Biochemist: Our target is a Barstar (barnase inhibitor) domain-containing protein from Flavobacteriia, and the binder is an antibody Fv. Residues are numbered sequentially along each chain.
The target sequence: MHELKPHSGWESRYRATEDPRCPFYLEQGAPEMGYHRMYDFVIHPEWDSVGCETLFVKQLFADYEQGYVVLELIGEWNDAIHNDVMEVKRRFADPLLVQGIDKFLLIADNLLNFHAGESDYYAEWAEETEGGWVVMLNARDHVLQDLADARLTRYLWAGERYRFGGWRAQDPLALCQGVDQMIQRQLGF
The starting heavy and light chains: VH: EVKLVESGGGLVQPGGSLRLACATSGFKNSNGRMSWVRQPPGKALEWLGFIGTKSQGNTTEYSASVKGRFTISRDNSQSSLYLQMNTLRAEDSATYYCARYQHYDTFLTVYWGQGTLVTVSA VL: DIVMTQSPSSLAVSAGEKVTMNCKSSQSLFDEDEGINFVAWYQQKPGQSPKLLIYWASNRASGVPDRFTGSGSGTDFALTISSVQAEDLAVYYCKQHYSGTTFGGGTKLEIK

Modelled complex:
Amino acid sequence: MHELKPHSGWESRYRATEDPRCPFYLEQGAPEMGYHRMYDFVIHPEWDSVGCETLFVKQLFADYEQGYVVLELIGEWNDAIHNDVMEVKRRFADPLLVQGIDKFLLIADNLLNFHAGESDYYAEWAEETEGGWVVMLNARDHVLQDLADARLTRYLWAGERYRFGGWRAQDPLALCQGVDQMIQRQLGF
Amino acid sequence: EVKLVESGGGLVQPGGSLRLACATSGFKNSNGRMSWVRQPPGKALEWLGFIGTKSQGNTTEYSASVKGRFTISRDNSQSSLYLQMNTLRAEDSATYYCARYQHYDTFLTVYWGQGTLVTVSA
Amino acid sequence: DIVMTQSPSSLAVSAGEKVTMNCKSSQSLFDEDEGINFVAWYQQKPGQSPKLLIYWASNRASGVPDRFTGSGSGTDFALTISSVQAEDLAVYYCKQHYSGTTFGGGTKLEIK
């Protein structure tokens, strides 16, 4: 039995419980009673529900002036059964896009599975973040394969070059800026 | 429908100045990186410079051939791109294109305008 | 500055033939940290604006037919058209963005 908590090492830089613009702001003040089991994991109350059955999240950082947000993922992202991309897009991405966020860093170390479905939400998200990006960092090999098989890597930046094992020890703004510099160079022109 | 439309080209004397504009429409977000590229008649393409995104502070970079003479800017709405050309020379005669990267729905697509002709002659 | 040298400057082939054109850079365009060759290929048909064909040396841009293939690494790059069609009449440019941005001189492709 594994008990995993969201990364807490950045709380001196950013606390989602103190950010009224965080999409999960009201939900963070009322943790669920008890734990939920998913696969081999016990879902700690510090993780937020995004309206999904098997996917849990935590907003670790936001910089509204530079347009960055970091979201840590745990569990299963299932578009086929649960349409999870709709919940993530509607509950997390849309409010932040209104606030000027255009660079979304999704930490996928604990994203155990991804199941593709038919959805327009990835294309909509990518279109609305033009000039920015949506990056999935540290996605597992089988998750990367599932994204590629579904042709979703044309909307999400993911792959071997987006593996940063030491991300927890980095300053969150410096991490976001490093990813941005890498993507901007890759676009060319 | 995505469009880029250059304007402001024409005939100008050596040593003169000209301001080109690139109007963009059909983009969801006007905050993308944009570039100017020129092509003298019958010759190769030449990159001139770019302006970065709003989140990057609209930073600019220029080729050595135009640095110090040309200035790239964008308006507050970020729907228009400008190229201010000063101290024009005969070798600046070319068709001038604006271009923009876009990767949604069509990964790493570059959109180009139709070009505007600049002729520098006495 | 990085110089991009294209060869041949022009060639003519019959429809259905395979063609390969080359681009050589004055220094390596491969970035070991990103694992990318910073080379692109553009097509410019007569009277038209350029169109991106290939990015990162070998990746086909969206909507580009499978007959276009980019290859190479380091300083030597090639564009191959496996079965040339009449609409492929164009000048083809390579471009680097490893350091600054420069285009090659172009290869003019004619269809007999």
How does this baseline sit?

Structural biologist: First, a caution: nothing here has been tested at the bench, and both the structures and the binding effects are model predictions. In the modelled pose, the heavy chain's CDR-H3 reaches the target's E130, R154, W157 and L187, while its CDR-H1 and CDR-H2 touch E127, E128, K103 and Q184. The light chain covers R161, M182, R185 and Q186. Both chains meet at the target's F189.

Biochemist: What is the expected binding outcome of the triple mutant with heavy-chain S55E in CDR-H2, heavy-chain L108D in CDR-H3 and light-chain I36V in CDR-L1?

Structural biologist: Likely much impaired relative to the baseline, which stays as it was. Before the changes, S55 hydrogen-bonds the target's K103, L108 packs against L187, and I36 packs against R161 and Q186. The mutant yields no pose reliable enough to show what replaces those contacts. One plausible problem is the charge L108D puts beside a greasy leucine, but the three changes can't be separated.

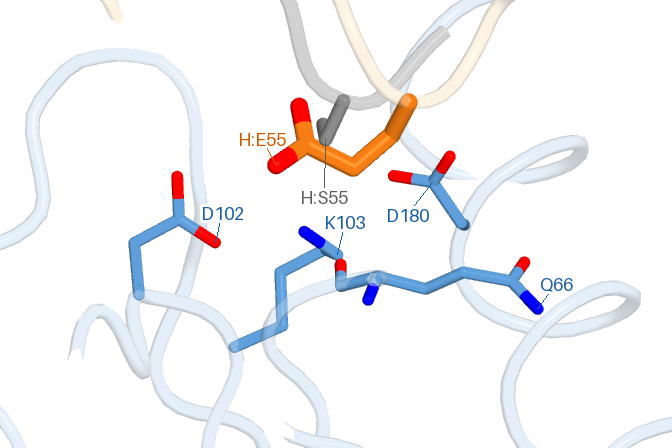
Heavy-chain S55E laid onto the earlier design's pose, with the old side chain gray, the new one orange, and target residues Q66, D102, K103 and D180 blue. Here and below, any dashes link polar atoms that lie close in one sampled model; some don't hold up in repeat predictions, and the text doesn't count them.

Biochemist: Should I expect heavy-chain K28R in CDR-H1, with light-chain E34Q and I36Y in CDR-L1, to boost binding?

Structural biologist: No, expect a decline, so the baseline is kept. R28 still packs on the target's E127 and E128, and Y36 even adds a hydrogen bond to R161. Q34 keeps its bonds to R161 and Q186 but loses E34's salt bridge with R185. Losing that charge pairing may contribute, though the changes came together. Heavy-chain Y101 also loses its bond to the backbone of L187.

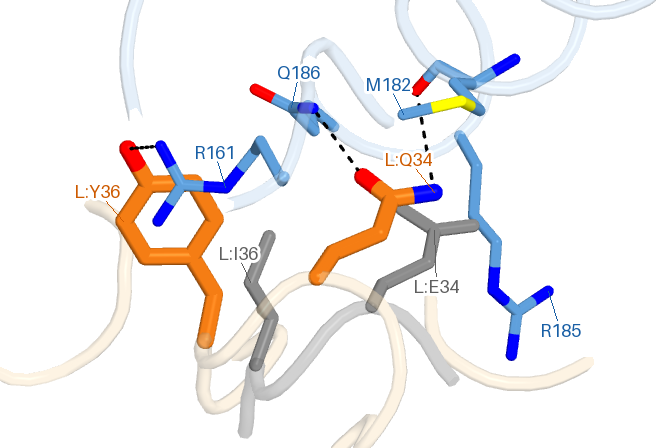
Light-chain E34Q and I36Y near target residues R161, M182, R185 and Q186.

Biochemist: How does heavy-chain V110I, in CDR-H3, change affinity for the target?

Structural biologist: It probably leaves it about the same, and the baseline doesn't change. Both side chains pack on the target's F189, as expected when one greasy residue replaces another of similar size. Elsewhere, heavy-chain K28 gains a salt bridge with E127, while light-chain K95 trades its packing on F189 for a bond to the backbone of G188.

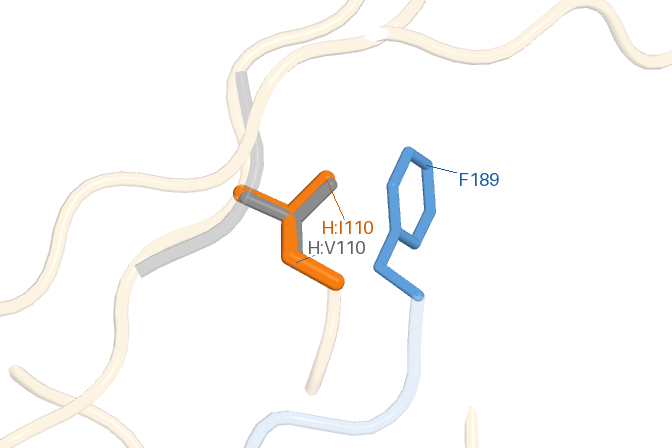
Heavy-chain V110I beside target residue F189, with the old binder laid onto the new pose.

Biochemist: Would swapping the baseline for the heavy-chain S55I mutant improve our hit?

Structural biologist: No, a large setback is predicted, and the baseline stands. This CDR-H2 serine hydrogen-bonds the target's K103. Isoleucine can't make that bond with its side chain and is bulkier, which may be why the model finds no dependable pose. S55 was the only residue altered, so the predicted loss belongs to this change.

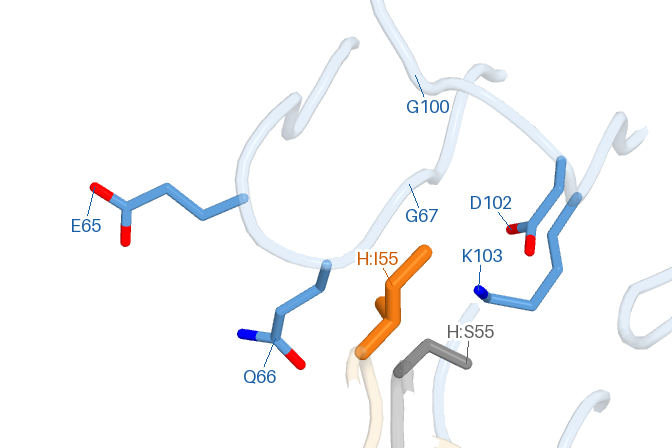
Heavy-chain S55I near target residues E65, Q66, G67, G100, D102 and K103.

Biochemist: Would the light-chain mutant with D31W in CDR-L1 and H97E and Y98Q in CDR-L3 be a stronger or a weaker candidate?

Structural biologist: Weaker, it seems, and by a wide margin in the model; the baseline is retained. All three original residues engage the target's R185: D31 by a salt bridge, H97 by a side-chain bond to its backbone, and Y98 through its own backbone. The mutant's pose is too uncertain to read. D31W does remove a charge that suits R185, but no single change can be blamed.

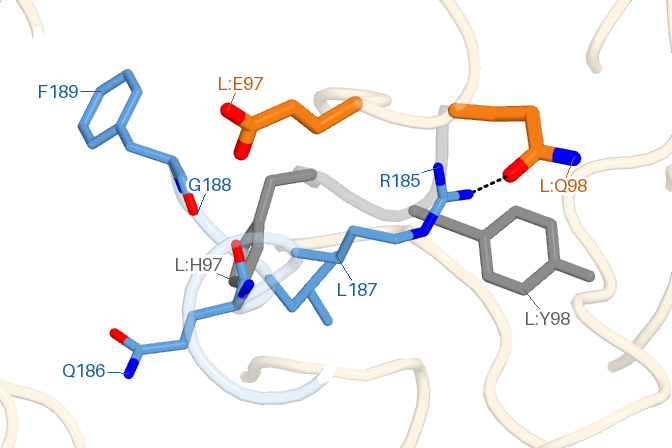
Light-chain H97E and Y98Q near target residues R185, Q186, L187, G188 and F189.

Biochemist: What binding outcome do you expect from heavy-chain R33H in CDR-H1 and F50M in CDR-H2, combined with light-chain F38N in CDR-L1?

Structural biologist: Likely much impaired relative to the baseline, which is unchanged. R33 and F50 have only marginal contact with the target here, near Q184, G188 and F189, while F38 packs on R185. F38N swaps an aromatic ring for a small polar group, a plausible loss, but the model offers no trustworthy pose and the changes aren't isolated.

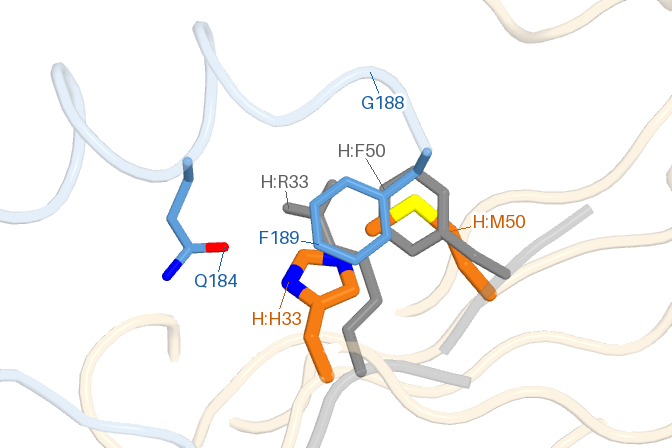
Heavy-chain R33H and F50M near target residues Q184, G188 and F189.

Biochemist: Should I expect light-chain F38W alone to boost binding?

Structural biologist: No, expect a steep decline; the baseline remains. F38 packs on the target's R185, and tryptophan is aromatic too, so ring character alone doesn't seem to be enough. Its extra size may not fit, but without a confident pose that stays a guess.

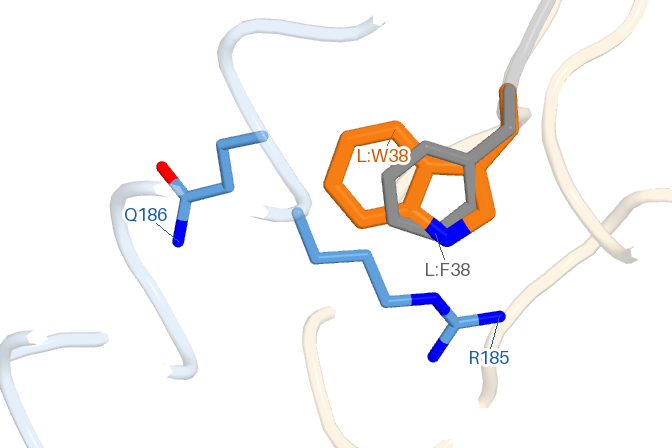
Light-chain F38W laid onto the earlier design's pose, near target residues R185 and Q186.

Biochemist: How does heavy-chain L108F, in CDR-H3, change affinity?

Structural biologist: It probably leaves it roughly unchanged, so the baseline isn't replaced. Leucine and phenylalanine both pack on the target's L187, and either greasy side chain seems to suit that neighbor.

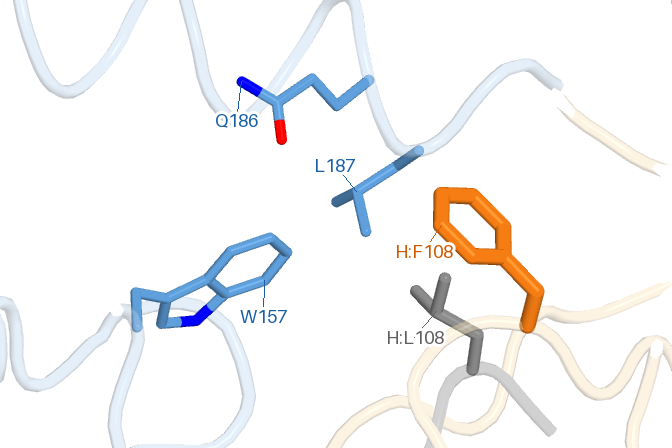
Heavy-chain L108F near target residues W157, Q186 and L187.

Biochemist: Would swapping the baseline for a mutant with heavy-chain Y101F and D105G, both in CDR-H3, and light-chain I36L improve our hit?

Structural biologist: Yes, a large improvement is predicted, and all three changes carry forward into a new baseline. F101 gives up Y101's bond to the backbone of L187 and packs on the target's F189. G105 forms a backbone hydrogen bond to W157, where D105 had only slight contact with R154 and Y155. L36 packs on Q186 but no longer on R161. Nearby, heavy-chain F50 now packs on F189, and H103 reaches G131 and G132. Some CDR-H1 contacts are lost. Better greasy contact with F189 may help, but the credit can't be divided.

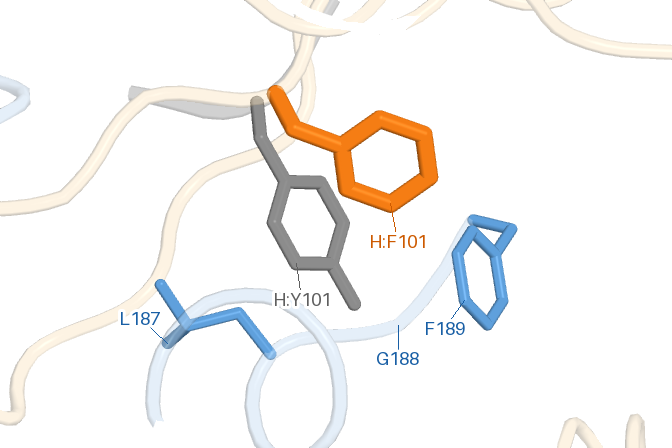
Heavy-chain Y101F near target residues L187, G188 and F189, with the old binder laid onto the new pose.

Biochemist: Against that baseline, would heavy-chain K28R and N29T in CDR-H1, with F107Y in CDR-H3, make a stronger or a weaker candidate?

Structural biologist: Weaker, it seems, so the changes are dropped. R28 gains a salt bridge with the target's E130, but T29 loses N29's bond to that residue's backbone. Y107 keeps its packing on R154 and loses Y155. Heavy-chain Q102 also lets go of E130. The new salt bridge apparently doesn't make up for the losses, though the group hides each change's share.

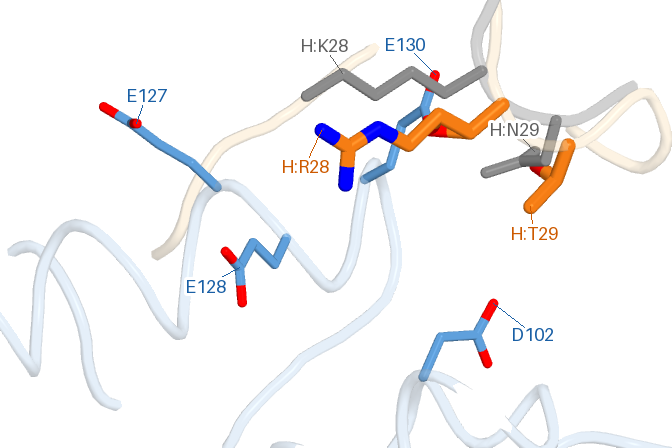
Heavy-chain K28R and N29T near target residues D102, E127, E128 and E130.

Biochemist: What is the expected outcome of heavy-chain T106V in CDR-H3, with light-chain F38W and Y98S?

Structural biologist: Likely much impaired relative to the baseline, which stays put. V106 keeps the backbone-to-backbone bond with the target's R154 but, lacking a hydroxyl, loses the side-chain bond to R154's backbone. W38 still packs on R185 and Q186, while S98 loses Y98's backbone bond to R185. These losses fit the prediction without showing which change matters most.

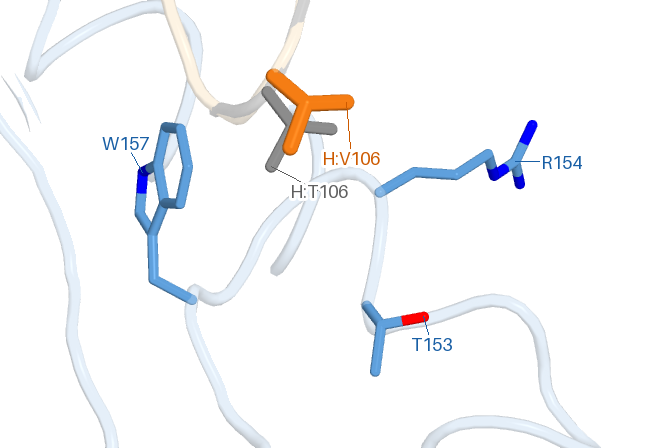
Heavy-chain T106V near target residues T153, R154 and W157.

Biochemist: Should I expect heavy-chain T106P alone to boost binding?

Structural biologist: No, expect a sharp decline, and the baseline holds. P106 packs on the target's R154, Y155, L156 and W157, yet both of T106's hydrogen bonds to R154 disappear, as does neighboring G105's backbone bond to W157. Proline has no hydroxyl and stiffens the backbone, so added packing probably can't compensate.

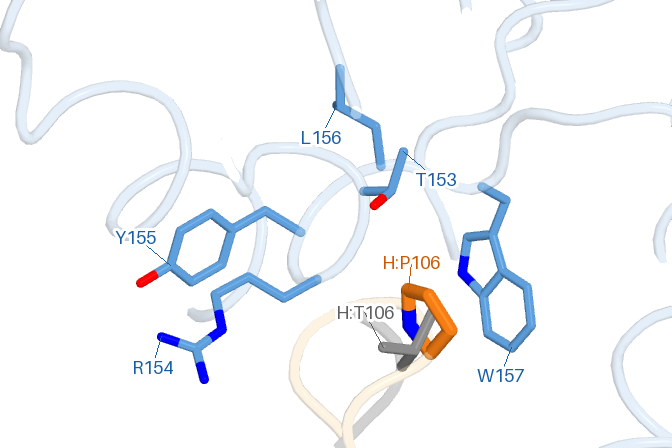
Heavy-chain T106P near target residues T153, R154, Y155, L156 and W157.

Biochemist: How does light-chain T101V, in CDR-L3, change affinity?

Structural biologist: It probably raises it, and V101 joins the baseline. T101 has only glancing contact with the target's F189, whereas V101 packs on it. A greasier side chain plausibly suits that aromatic ring. The gain is predicted even though light-chain H97 loses a bond to the backbone of Q186.

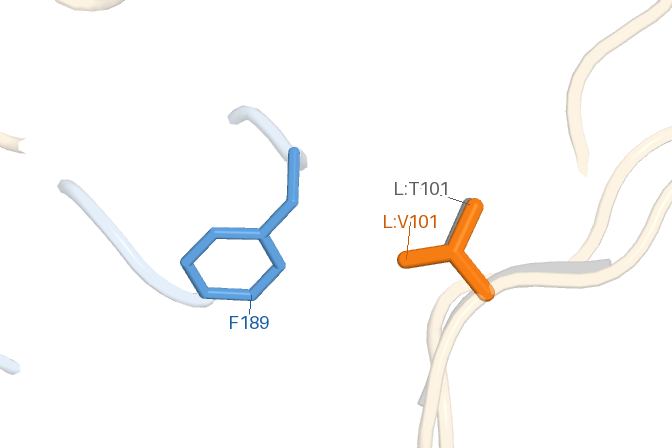
Light-chain T101V beside target residue F189.

Biochemist: Would swapping the baseline for heavy-chain S35N, in CDR-H1, improve our hit?

Structural biologist: No, a setback is predicted, and S35 stays. N35 packs on the target's F189, which S35 only grazes, and V37 and A99 gain contact there too. But heavy-chain R33 loses its hold on Q184 and its bond to the backbone of G188. The larger asparagine may disturb that neighbor.

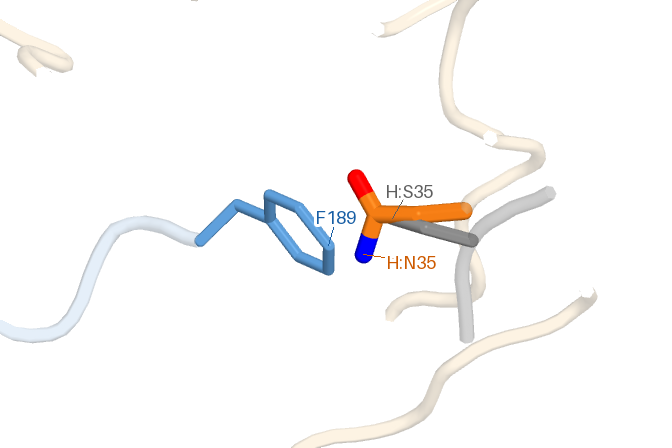
Heavy-chain S35N beside target residue F189.

Biochemist: Would the heavy-chain F50I mutant, in CDR-H2, be a stronger or a weaker candidate?

Structural biologist: Much weaker, by the model's estimate, so F50 is kept. I50 still packs on the target's F189, but it has no aromatic ring, which may matter against another ring. R33 also loses its bond to the backbone of G188, and light-chain H97 stops packing on F189, though it gains a bond to the backbone of Q186.

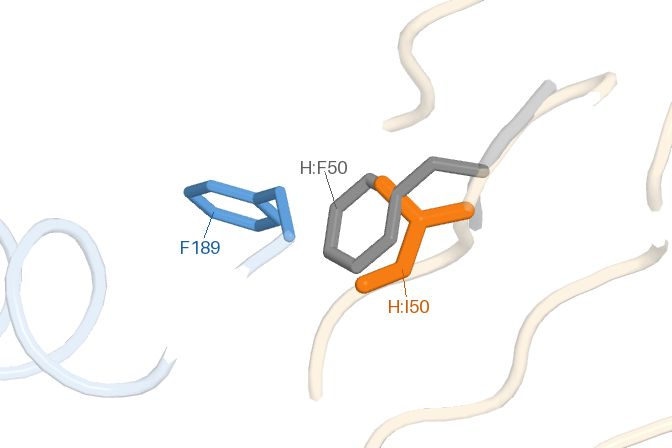
Heavy-chain F50I beside target residue F189.

Biochemist: What outcome do you expect from heavy-chain R33Q and Q102P, in CDR-H1 and CDR-H3, with light-chain E34L?

Structural biologist: Likely much impaired relative to the baseline, which is not replaced. Q33 keeps its bonds to the target's Q184 but loses the one to G188, and P102 no longer packs on E130. L34 keeps the backbone bond to R161 and packs more widely, but loses E34's side-chain bond to Q186. Fewer polar contacts may explain the prediction, though the changes can't be separated. Heavy-chain H103 and G105 also lose backbone bonds to G131 and W157.

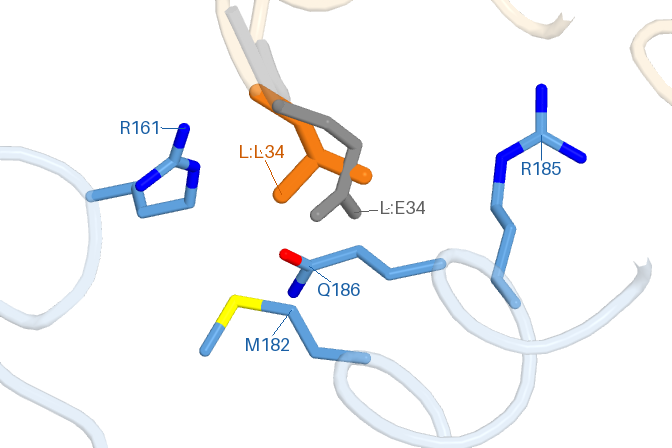
Light-chain E34L near target residues R161, M182, R185 and Q186.

Biochemist: So which design comes out on top?

Structural biologist: The baseline carrying heavy-chain Y101F and D105G and light-chain I36L and T101V. It is predicted to bind far better than the starting design.
The final heavy and light chains: VH: EVKLVESGGGLVQPGGSLRLACATSGFKNSNGRMSWVRQPPGKALEWLGFIGTKSQGNTTEYSASVKGRFTISRDNSQSSLYLQMNTLRAEDSATYYCARFQHYGTFLTVYWGQGTLVTVSA VL: DIVMTQSPSSLAVSAGEKVTMNCKSSQSLFDEDEGLNFVAWYQQKPGQSPKLLIYWASNRASGVPDRFTGSGSGTDFALTISSVQAEDLAVYYCKQHYSGVTFGGGTKLEIK

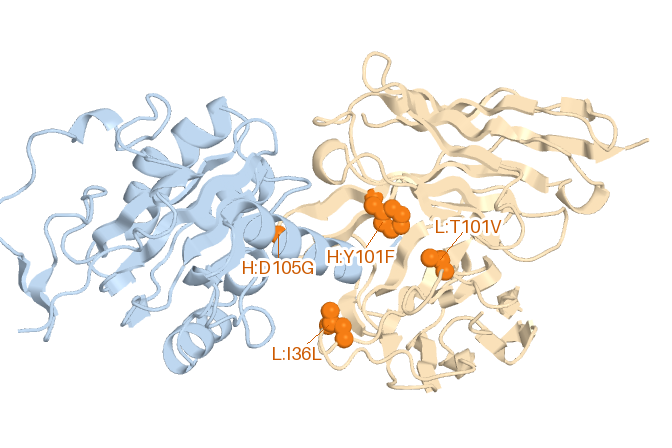
The whole final complex, with the target pale blue, the binder pale orange, and the side chains that differ from the start shown as orange spheres.

Biochemist: What does this target want from a binder?

Structural biologist: The predictions favor greasy contact around the target's F189: heavy-chain F50 should stay aromatic, and light-chain V101 is better than threonine. Heavy-chain F101 and G105 and light-chain L36 belong to a strong combination, but their separate worth is unknown.

Next to F189, heavy-chain S35 is best left small. S55 should stay small and polar, since isoleucine alone is predicted to be very costly. T106 should keep its hydrogen bonds to R154, so avoid proline; valine fared badly too, but only in a group. Light-chain F38 should remain phenylalanine, because tryptophan alone fails badly in the model.

There is some freedom in CDR-H3: position 108 accepts leucine or phenylalanine, and 110 accepts valine or isoleucine.

The polar rim is less certain. Light-chain D31 offers a negative charge to R185, E34 bonds to R161 and Q186, and heavy-chain R33 holds Q184 and G188. Replacements at all three appeared only in weaker groups, so keeping the originals is the cautious choice, not a proven rule.